# Editing a minibinder against a Vitreoscilla sulfur transferase

The target is a TIGR01244 family sulfur transferase from Vitreoscilla.

Target sequence: MNLALLVENLYVSNQLQSEEDVQKLADVGVKYLMCNRPDGEEAAQASFEQVTAWAHAHGIETTHLPVVMNQMNMEDVSQFAQWFAQHEGDVKGVYCRTGTRSSLLWALSQVDLGKVNAIEAITTVAQSGRNISGAAMMLQQLEPHTKEA

Starting binder: SLRREFIFRVYVHLYYFELSFKEMREKGVSKEEARRRIEKMMREFMEFLEEGKRKFAEARRRGEI

Modelled complex:
Amino acid sequence: MNLALLVENLYVSNQLQSEEDVQKLADVGVKYLMCNRPDGEEAAQASFEQVTAWAHAHGIETTHLPVVMNQMNMEDVSQFAQWFAQHEGDVKGVYCRTGTRSSLLWALSQVDLGKVNAIEAITTVAQSGRNISGAAMMLQQLEPHTKEA
Amino acid sequence: SLRREFIFRVYVHLYYFELSFKEMREKGVSKEEARRRIEKMMREFMEFLEEGKRKFAEARRRGEI
Repeated sequence: MNLALLVENLYVSNQLQSEEDVQKLADVGVKYLMCNRPDGEEAAQASFEQVTAWAHAHGIETTHLPVVMNQMNMEDVSQFAQWFAQHEGDVKGVYCRTGTRSSLLWALSQVDLGKVNAIEAITTVAQSGRNISGAAMMLQQLEPHTKEA
Repeated sequence: SLRREFIFRVYVHLYYFELSFKEMREKGVSKEEARRRIEKMMREFMEFLEEGKRKFAEARRRGEI
């Protein structure tokens, strides 16, 4: 398990494979957990339903926002932003296969909202142990622009 | 906007290519497996471009752009 604090109240993890993994999320105070991985990407992958059963046993609510990397769109970014804002102040967890899709969704959502710029988002994700520098152009495209006259 | 969403998706596909090439190199996949993955990625990208053409053509027909 590669669990890291990304920003205040948000943890990022790779695939959750056992109830012990979910217990570790509960131990750090996670109350809301989002899965960004479609079911069935790997044969041995614990399903979202299975992770939800473990999460409920530990008082954690779950949300499924599955993303196939090459099919990621602005609606995914918007739904992530909505979920993140909806649970402001609560400790949250997000996961996918490696945590990279989840980290990228966070980064895109915050850049789109003007809360951070692309470089800040990439740096923040890097400090948590994940590299999204290849998405720099994707992130920069969402930065707020000065209004034109 | 339709244009902004299209450009975003182009960058998504480009990033996905980069991630896929890196993974294939790191895992040392066979030349045959690499060809299959590249062909699939290119097919998916071409399908996305064709979908975009249809969406822009429809928007133009409706006077939305």

All structures and binding outcomes here are computed predictions, not laboratory measurements.

## Step 1

Q: What follows from Phe8 to Ser, Arg9 to Leu and Tyr11 to His in the binder's first helix? Phe8 packs against target Asn73, Met74, Leu108, Met138 and Leu142. Arg9 touches Gln71 and Asn73 and hydrogen-bonds to Met72's backbone, while Tyr11 covers Met137, Met138 and Gln141.

A: The variant ranks far lower, with no reliable pose. Losing hydrophobic bulk and a hydrogen-bond donor together probably costs too much.

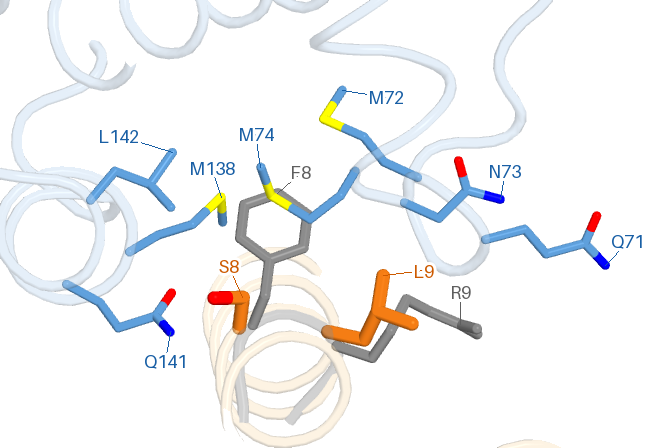
Phe8 to Ser and Arg9 to Leu, overlaid on the parent's pose near Met72, Met74 and Met138, with old side chains gray, new ones orange and target residues blue. In every panel, a dashed line is a polar contact in that particular model; a bond that most other predictions lack is treated as absent in the text.

## Step 2

Q: How do binder edits Arg4 to Lys, Glu5 to Asp and Val12 to Leu fare? Arg4 forms a salt bridge with target Asp112 and a backbone hydrogen bond to Gln141. Glu5 touches Met74, and Val12 nestles among Met69, Asn70, Met72 and Met138.

A: They rank far lower, and placement is uncertain. Charges are preserved, so altered reach or crowding by leucine may be responsible.

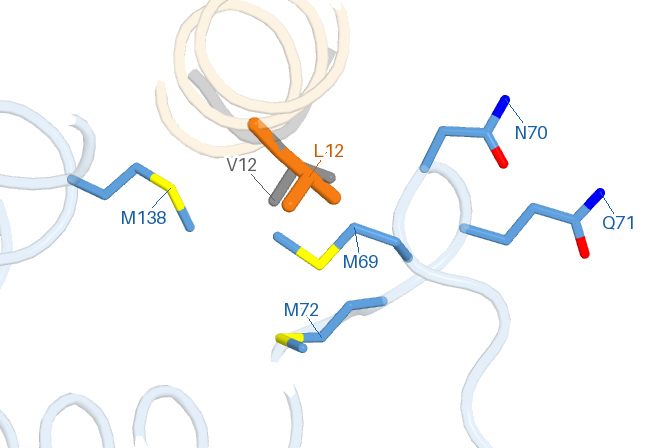
Val12 to Leu beside target Met69, Asn70, Met72 and Met138.

## Step 3

Q: What about binder His13 to Phe and Lys53 to Arg? His13 hydrogen-bonds to target Asn70's backbone; Lys53, on the second helix, makes no lasting contact.

A: This pair ranks higher and becomes the parent sequence. Phe13 trades the hydrogen bond for packing against Asn70, and Arg53 stays off the target. The contacts do not reveal which edit helps.

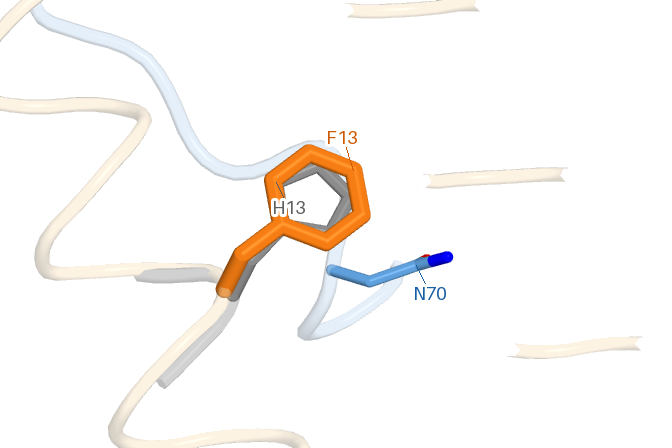
His13 to Phe beside target Asn70.

## Step 4

Q: What comes of binder Val12 to Trp, Tyr15 to Gln and Tyr16 to Gln? Val12 sits between the target's Met69–Met72 loop and Met138. Tyr15 contacts Met69, Leu104, Gly134, Ala135 and Met138; Tyr16 touches Met69 and Asn70.

A: The design ranks far lower and lacks a dependable pose. Tryptophan may overfill valine's space, while glutamines poorly replace rings on a largely nonpolar surface.

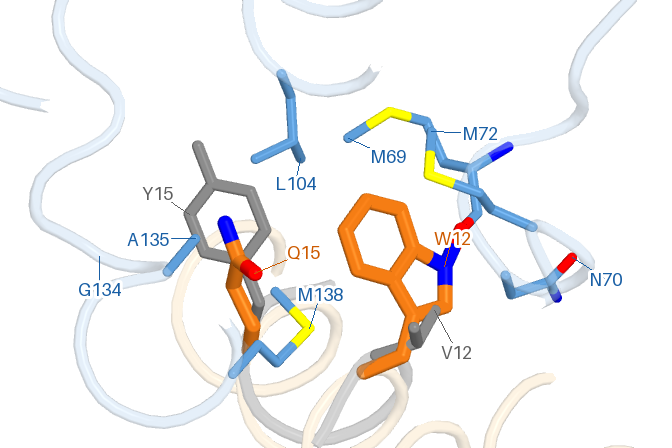
Tyr15 to Gln and Val12 to Trp near target Met69, Leu104 and Met138.

## Step 5

Q: Where do binder Phe8 to Leu, Tyr11 to Trp and Leu19 to Arg lead? Phe8 occupies the target's Met74/Leu108 patch, Tyr11 covers Met137, Met138 and Gln141, and Leu19 touches Met69.

A: The result ranks far lower, without a trustworthy placement. Leucine may underfill the patch, although the bulkier tryptophan or a charge beside Met69 could also matter.

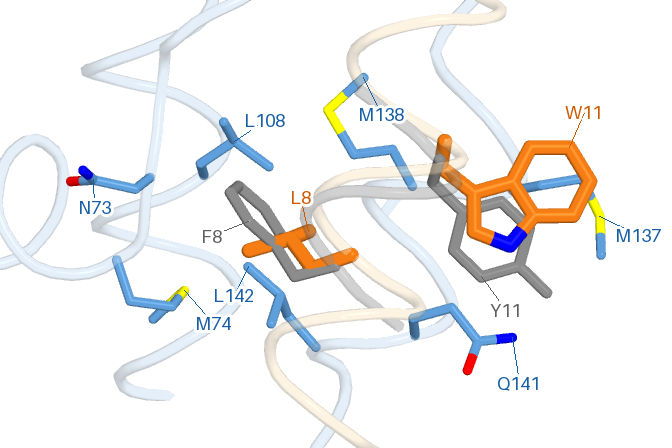
Phe8 to Leu and Tyr11 to Trp near target Met74, Leu108, Met137 and Met138.

## Step 6

Q: What happens with binder Arg4 to Lys, Tyr15 to Phe and Ser20 to Glu? Arg4 here hydrogen-bonds to target Gln141 and lies against like-charged Lys147. Tyr15 packs between Met69, Leu104 and the Gly134–Met138 stretch; Ser20 has no regular partner.

A: The trio ranks higher and is carried forward as the parent sequence. Phe15 additionally reaches Thr100 and Ile132, perhaps fitting this nonpolar pocket better without a hydroxyl. Lys4 keeps a backbone bond to Gln141 and leaves Lys147, while Glu20 stays free.

Elsewhere, binder Glu23 gains a salt bridge with target Arg97, and Phe8 a backbone bond to Gln141. Glu5 and Ile7 lose their packing. No single edit can take the credit.

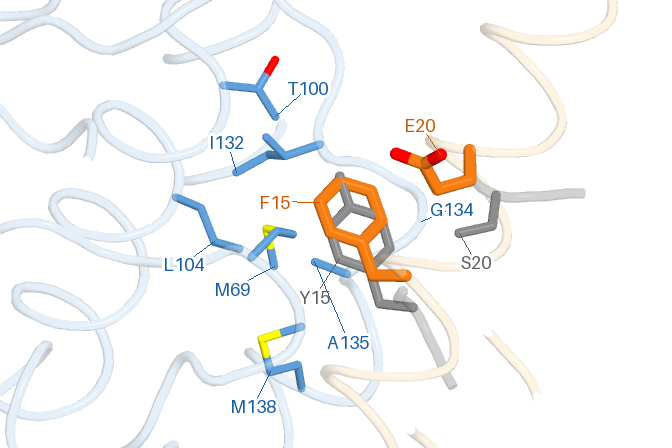
Tyr15 to Phe and Ser20 to Glu, with target Thr100, Leu104 and Ile132.

## Step 7

Q: How do binder Arg9 to Met and Val12 to Leu compare? Arg9 hydrogen-bonds to the backbones of target Asn70 and Met72, and Val12 packs between that loop and Met138.

A: They rank far lower. Met9 only grazes the loop, Leu12 loses Met69, and binder Phe15 loses Met138. Methionine cannot replace arginine's hydrogen bonds, and leucine may disturb the fit.

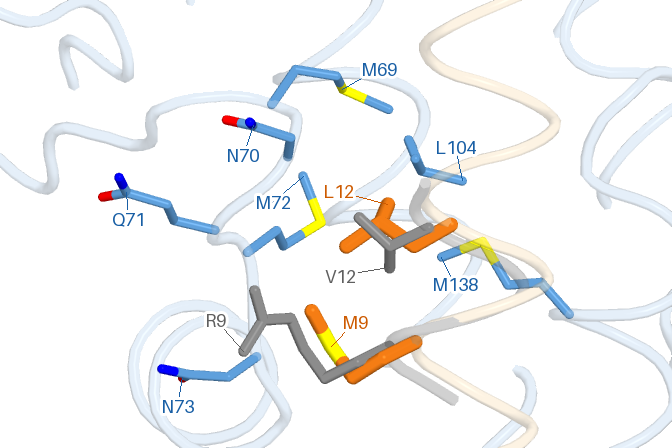
Val12 to Leu and Arg9 to Met along target Met69–Asn73.

## Step 8

Q: What results from binder Phe8 to Met, Arg9 to Gln and Glu23 to Ser? Phe8 fills the target's Met74/Leu108 patch, Arg9 bonds to the Asn70 loop, and Glu23 pairs with Arg97.

A: This combination ranks far lower, and no pose is convincing. Methionine lacks a flat ring, glutamine lacks arginine's reach and serine lacks charge, so several contacts probably weaken together.

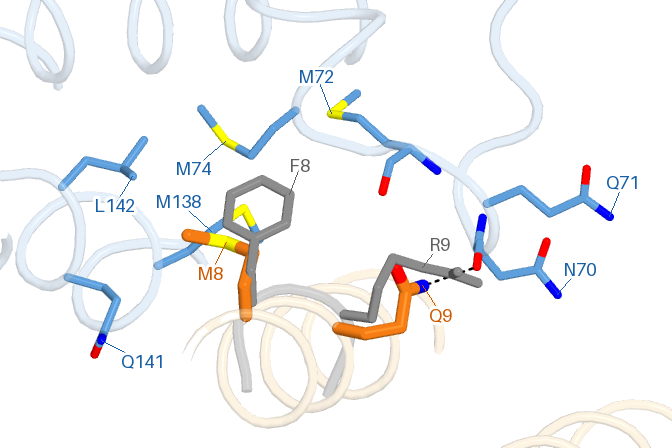
Phe8 to Met and Arg9 to Gln near target Asn70, Met74 and Met138.

## Step 9

Q: What do binder Phe15 to Leu, Glu18 to Leu and Glu23 to Ile do? Phe15 fills the target's Leu104/Ile132 pocket, Glu18 brushes Gly134, and Glu23 pairs with Arg97.

A: The variant ranks far lower. Leu15 retains only Gly134 and Met138, suggesting it is too small. Leu18 still just brushes Gly134, and Ile23 loses Arg97. Binder Lys4 and Phe8 also lose their bonds to Gln141, and Val12 loses Met69.

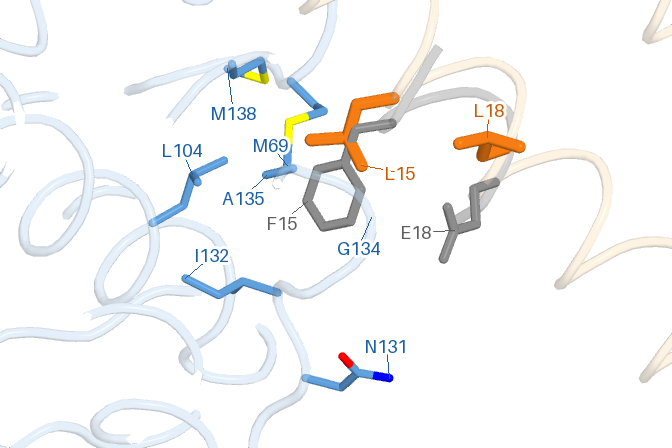
Phe15 to Leu and Glu18 to Leu near target Leu104, Gly134 and Met138.

## Step 10

Q: What is the effect of binder Phe8 to Asp and Tyr16 to Glu? Phe8 rests on the target's Met74/Leu108 patch, and Tyr16 on Met69 and Asn70.

A: The pair ranks far lower, with its position unresolved. Burying carboxylates against nonpolar side chains is likely costly.

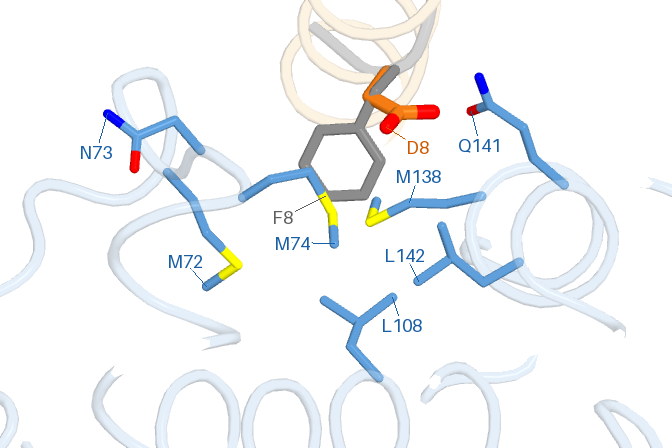
Phe8 to Asp overlaid on the parent's pose, near target Met74, Leu108 and Met138.

## Step 11

Q: How does the binder respond to Phe13 to His and Leu14 to Met? Phe13 leans on target Asn70; Leu14 has no consistent contact.

A: It ranks about level, and the parent sequence stays. His13 touches Asn70 and regains the backbone hydrogen bond, while Met14 remains unengaged. Either ring seems acceptable at 13.

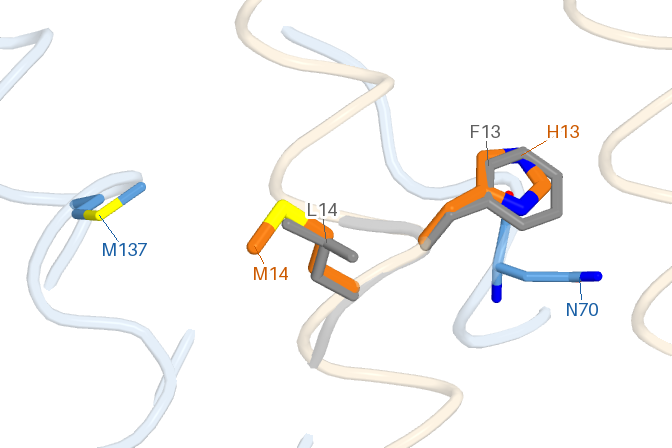
Phe13 to His and Leu14 to Met, with target Asn70 and Met137.

## Step 12

Q: What about binder Lys4 to Thr and Glu23 to Ala? Lys4 makes a backbone hydrogen bond to target Gln141, and Glu23 a salt bridge with Arg97.

A: These edits rank lower. Thr4 keeps the bond, but Ala23 loses Arg97. The missing charge pair is a plausible cause, though it is not isolated.

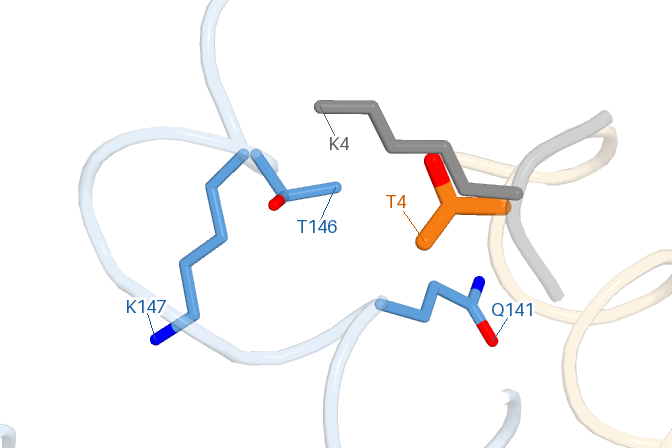
Lys4 to Thr near target Gln141, Thr146 and Lys147.

## Step 13

Q: What follows from binder Arg9 to Ser and Glu23 to Trp? Arg9 bonds to the target's Asn70 loop, and Glu23 pairs with Arg97.

A: The design ranks far lower. Ser9 loses the loop, presumably being too short. Trp23 packs against Arg97 and binder Phe8 gains packing on Gln141, but these apparently cannot replace the polar contacts.

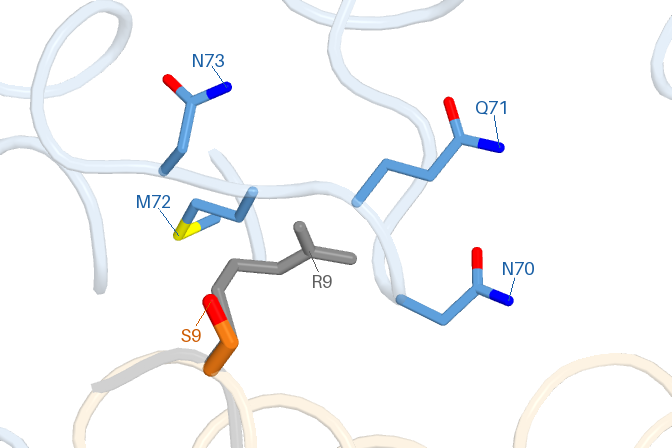
Arg9 to Ser beside target Asn70–Asn73.

## Step 14

Q: How do binder Val12 to Leu and Glu23 to Gln fare? Val12 touches target Met69, Asn70, Met72 and Met138; Glu23 pairs with Arg97.

A: Together they rank far lower. Leu12 keeps those partners, yet binder Arg9 loses Gln71, Met72 and Asn73, hinting that extra bulk displaces the loop. Gln23 touches Arg97 without a salt bridge.

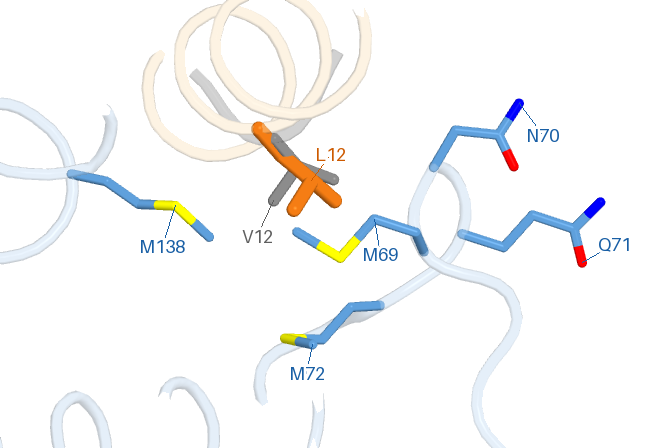
Val12 to Leu among target Met69, Asn70, Met72 and Met138.

## Step 15

Q: What comes of binder Tyr11 to Asn and Phe13 to Asn? Tyr11 covers target Met137, Met138 and Gln141, while Phe13 touches Asn70.

A: The ranking is essentially unchanged, so the parent sequence remains. Asn11 keeps both methionines, and Asn13 only skims Asn70. Binder Phe8 gains packing on Gln141 and Arg9 a hydrogen bond to Gln71, possibly compensating. Neither ring appears essential.

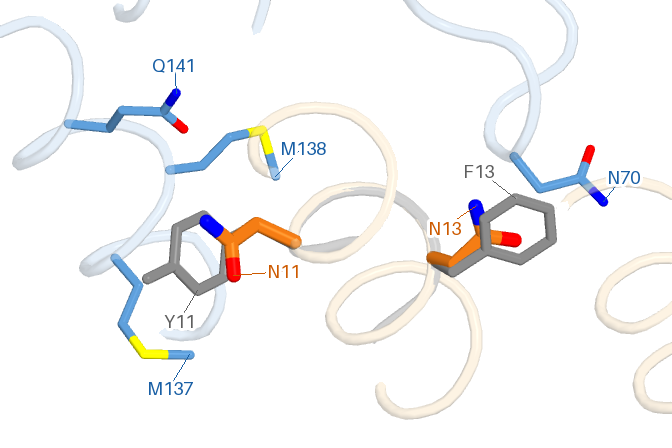
Tyr11 to Asn and Phe13 to Asn near target Asn70, Met137 and Met138.

## Step 16

Q: What happens with Gly52 to Phe and Arg61 to Ala, both on the binder's second helix and without stable target contacts?

A: The variant ranks higher and becomes the parent sequence. Neither new residue engages the target, though binder Phe8 gains packing on Gln141. Replacing flexible glycine may steady the helix, but the contacts leave the gain largely unexplained.

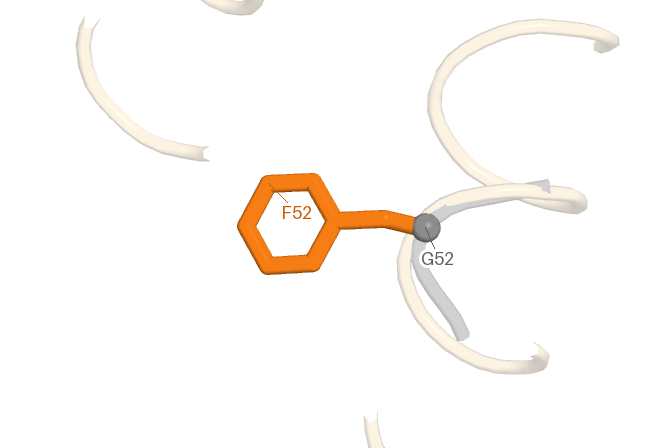
Gly52 to Phe, with no target residue close enough to draw.

## Step 17

Q: Where do binder Ile7 to Pro and Phe15 to Tyr lead? Ile7 grazes target Gln141, and Phe15 fills the pocket reaching Thr100 and Ile132.

A: They rank lower. Tyr15 loses Thr100 and Ile132, consistent with its hydroxyl preventing deeper seating. Pro7 still grazes Gln141 but may distort the helix.

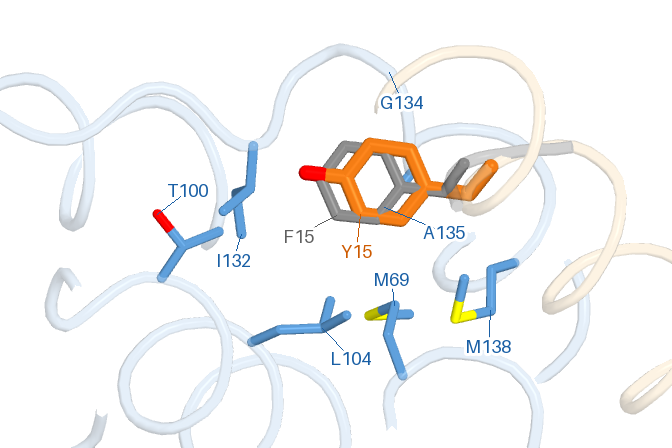
Phe15 to Tyr among target Thr100, Leu104 and Ile132.

## Step 18

Q: What do binder Arg9 to Phe, Phe15 to Leu and Tyr16 to Asp do? Arg9 bonds to target Asn70's backbone and touches Asn73. Phe15 fills the Leu104/Ile132 pocket, and Tyr16 covers Met69 and Asn70.

A: This set ranks far lower and cannot be placed reliably. It probably sacrifices hydrogen bonding and aromatic packing at once.

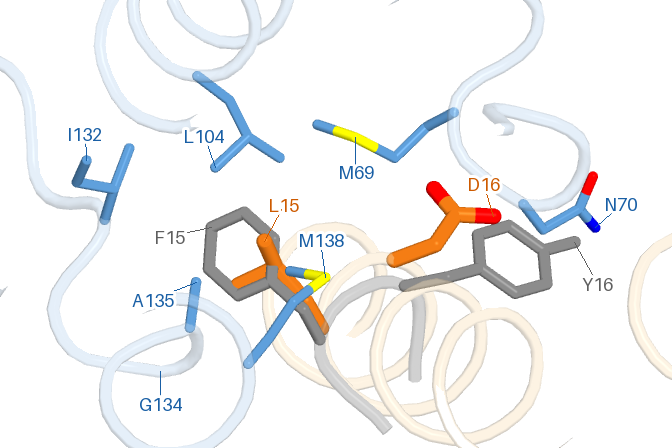
Phe15 to Leu and Tyr16 to Asp near target Met69, Asn70 and Leu104.

## Step 19

Q: What results from binder Arg9 to Tyr, Phe13 to Gln and Leu19 to Lys? Arg9 bonds to target Asn70's backbone, Phe13 touches Asn70, and Leu19 rests on Met69.

A: The variant ranks far lower, with no credible pose. Since position 13 accepts other polar residues, losing arginine or putting charge beside Met69 is the likelier cause.

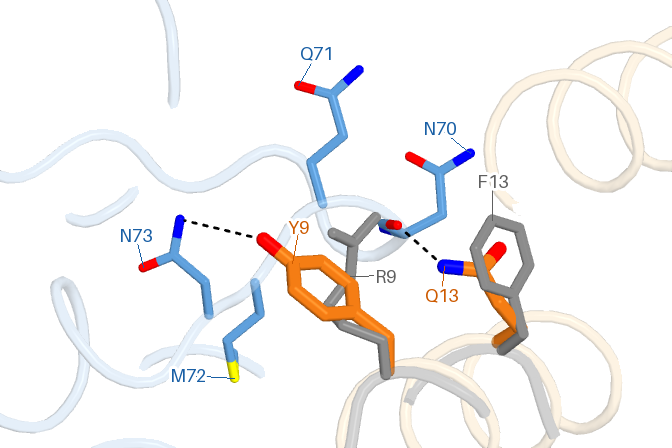
Arg9 to Tyr and Phe13 to Gln along target Asn70–Asn73.

## What this target wants

The best design comes from step 16. It carries His13 to Phe, Lys53 to Arg, Arg4 to Lys, Tyr15 to Phe, Ser20 to Glu, Gly52 to Phe and Arg61 to Ala. It ranks far higher than the start, with a confidently predicted interface.

Final binder: SLRKEFIFRVYVFLFYFELEFKEMREKGVSKEEARRRIEKMMREFMEFLEEFRRKFAEARARGEI

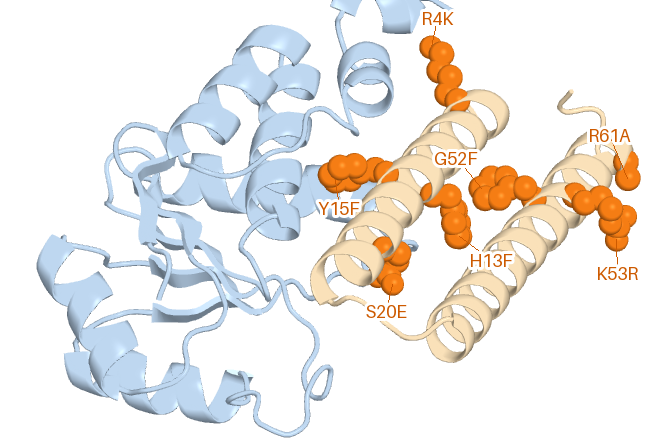
The final complex, with the target pale blue, the binder pale orange and side chains that differ from the start as orange spheres.

The predictions favor a hydrophobic face on the binder's first helix: Phe8 against target Met74, Leu108 and Met138, compact Val12 beside Met69 and Met72, and Phe15 reaching Thr100, Leu104 and Ile132. Binder Tyr16 and Leu19 add cover over Met69.

Around that face, they favor binder Arg9 bonding to the Asn70 backbone and Glu23 pairing with Arg97. Binder Lys4 also hydrogen-bonds to Gln141 and Lys147, and Glu44 to Asn70. Positions 11 and 13 look more permissive.

Because edits came in groups, individual preferences remain inferences. The predictions favor avoiding smaller or polar residues at 8 and 15, extra bulk at 12, charge at 16 and 19, and the loss of Arg9 or Glu23.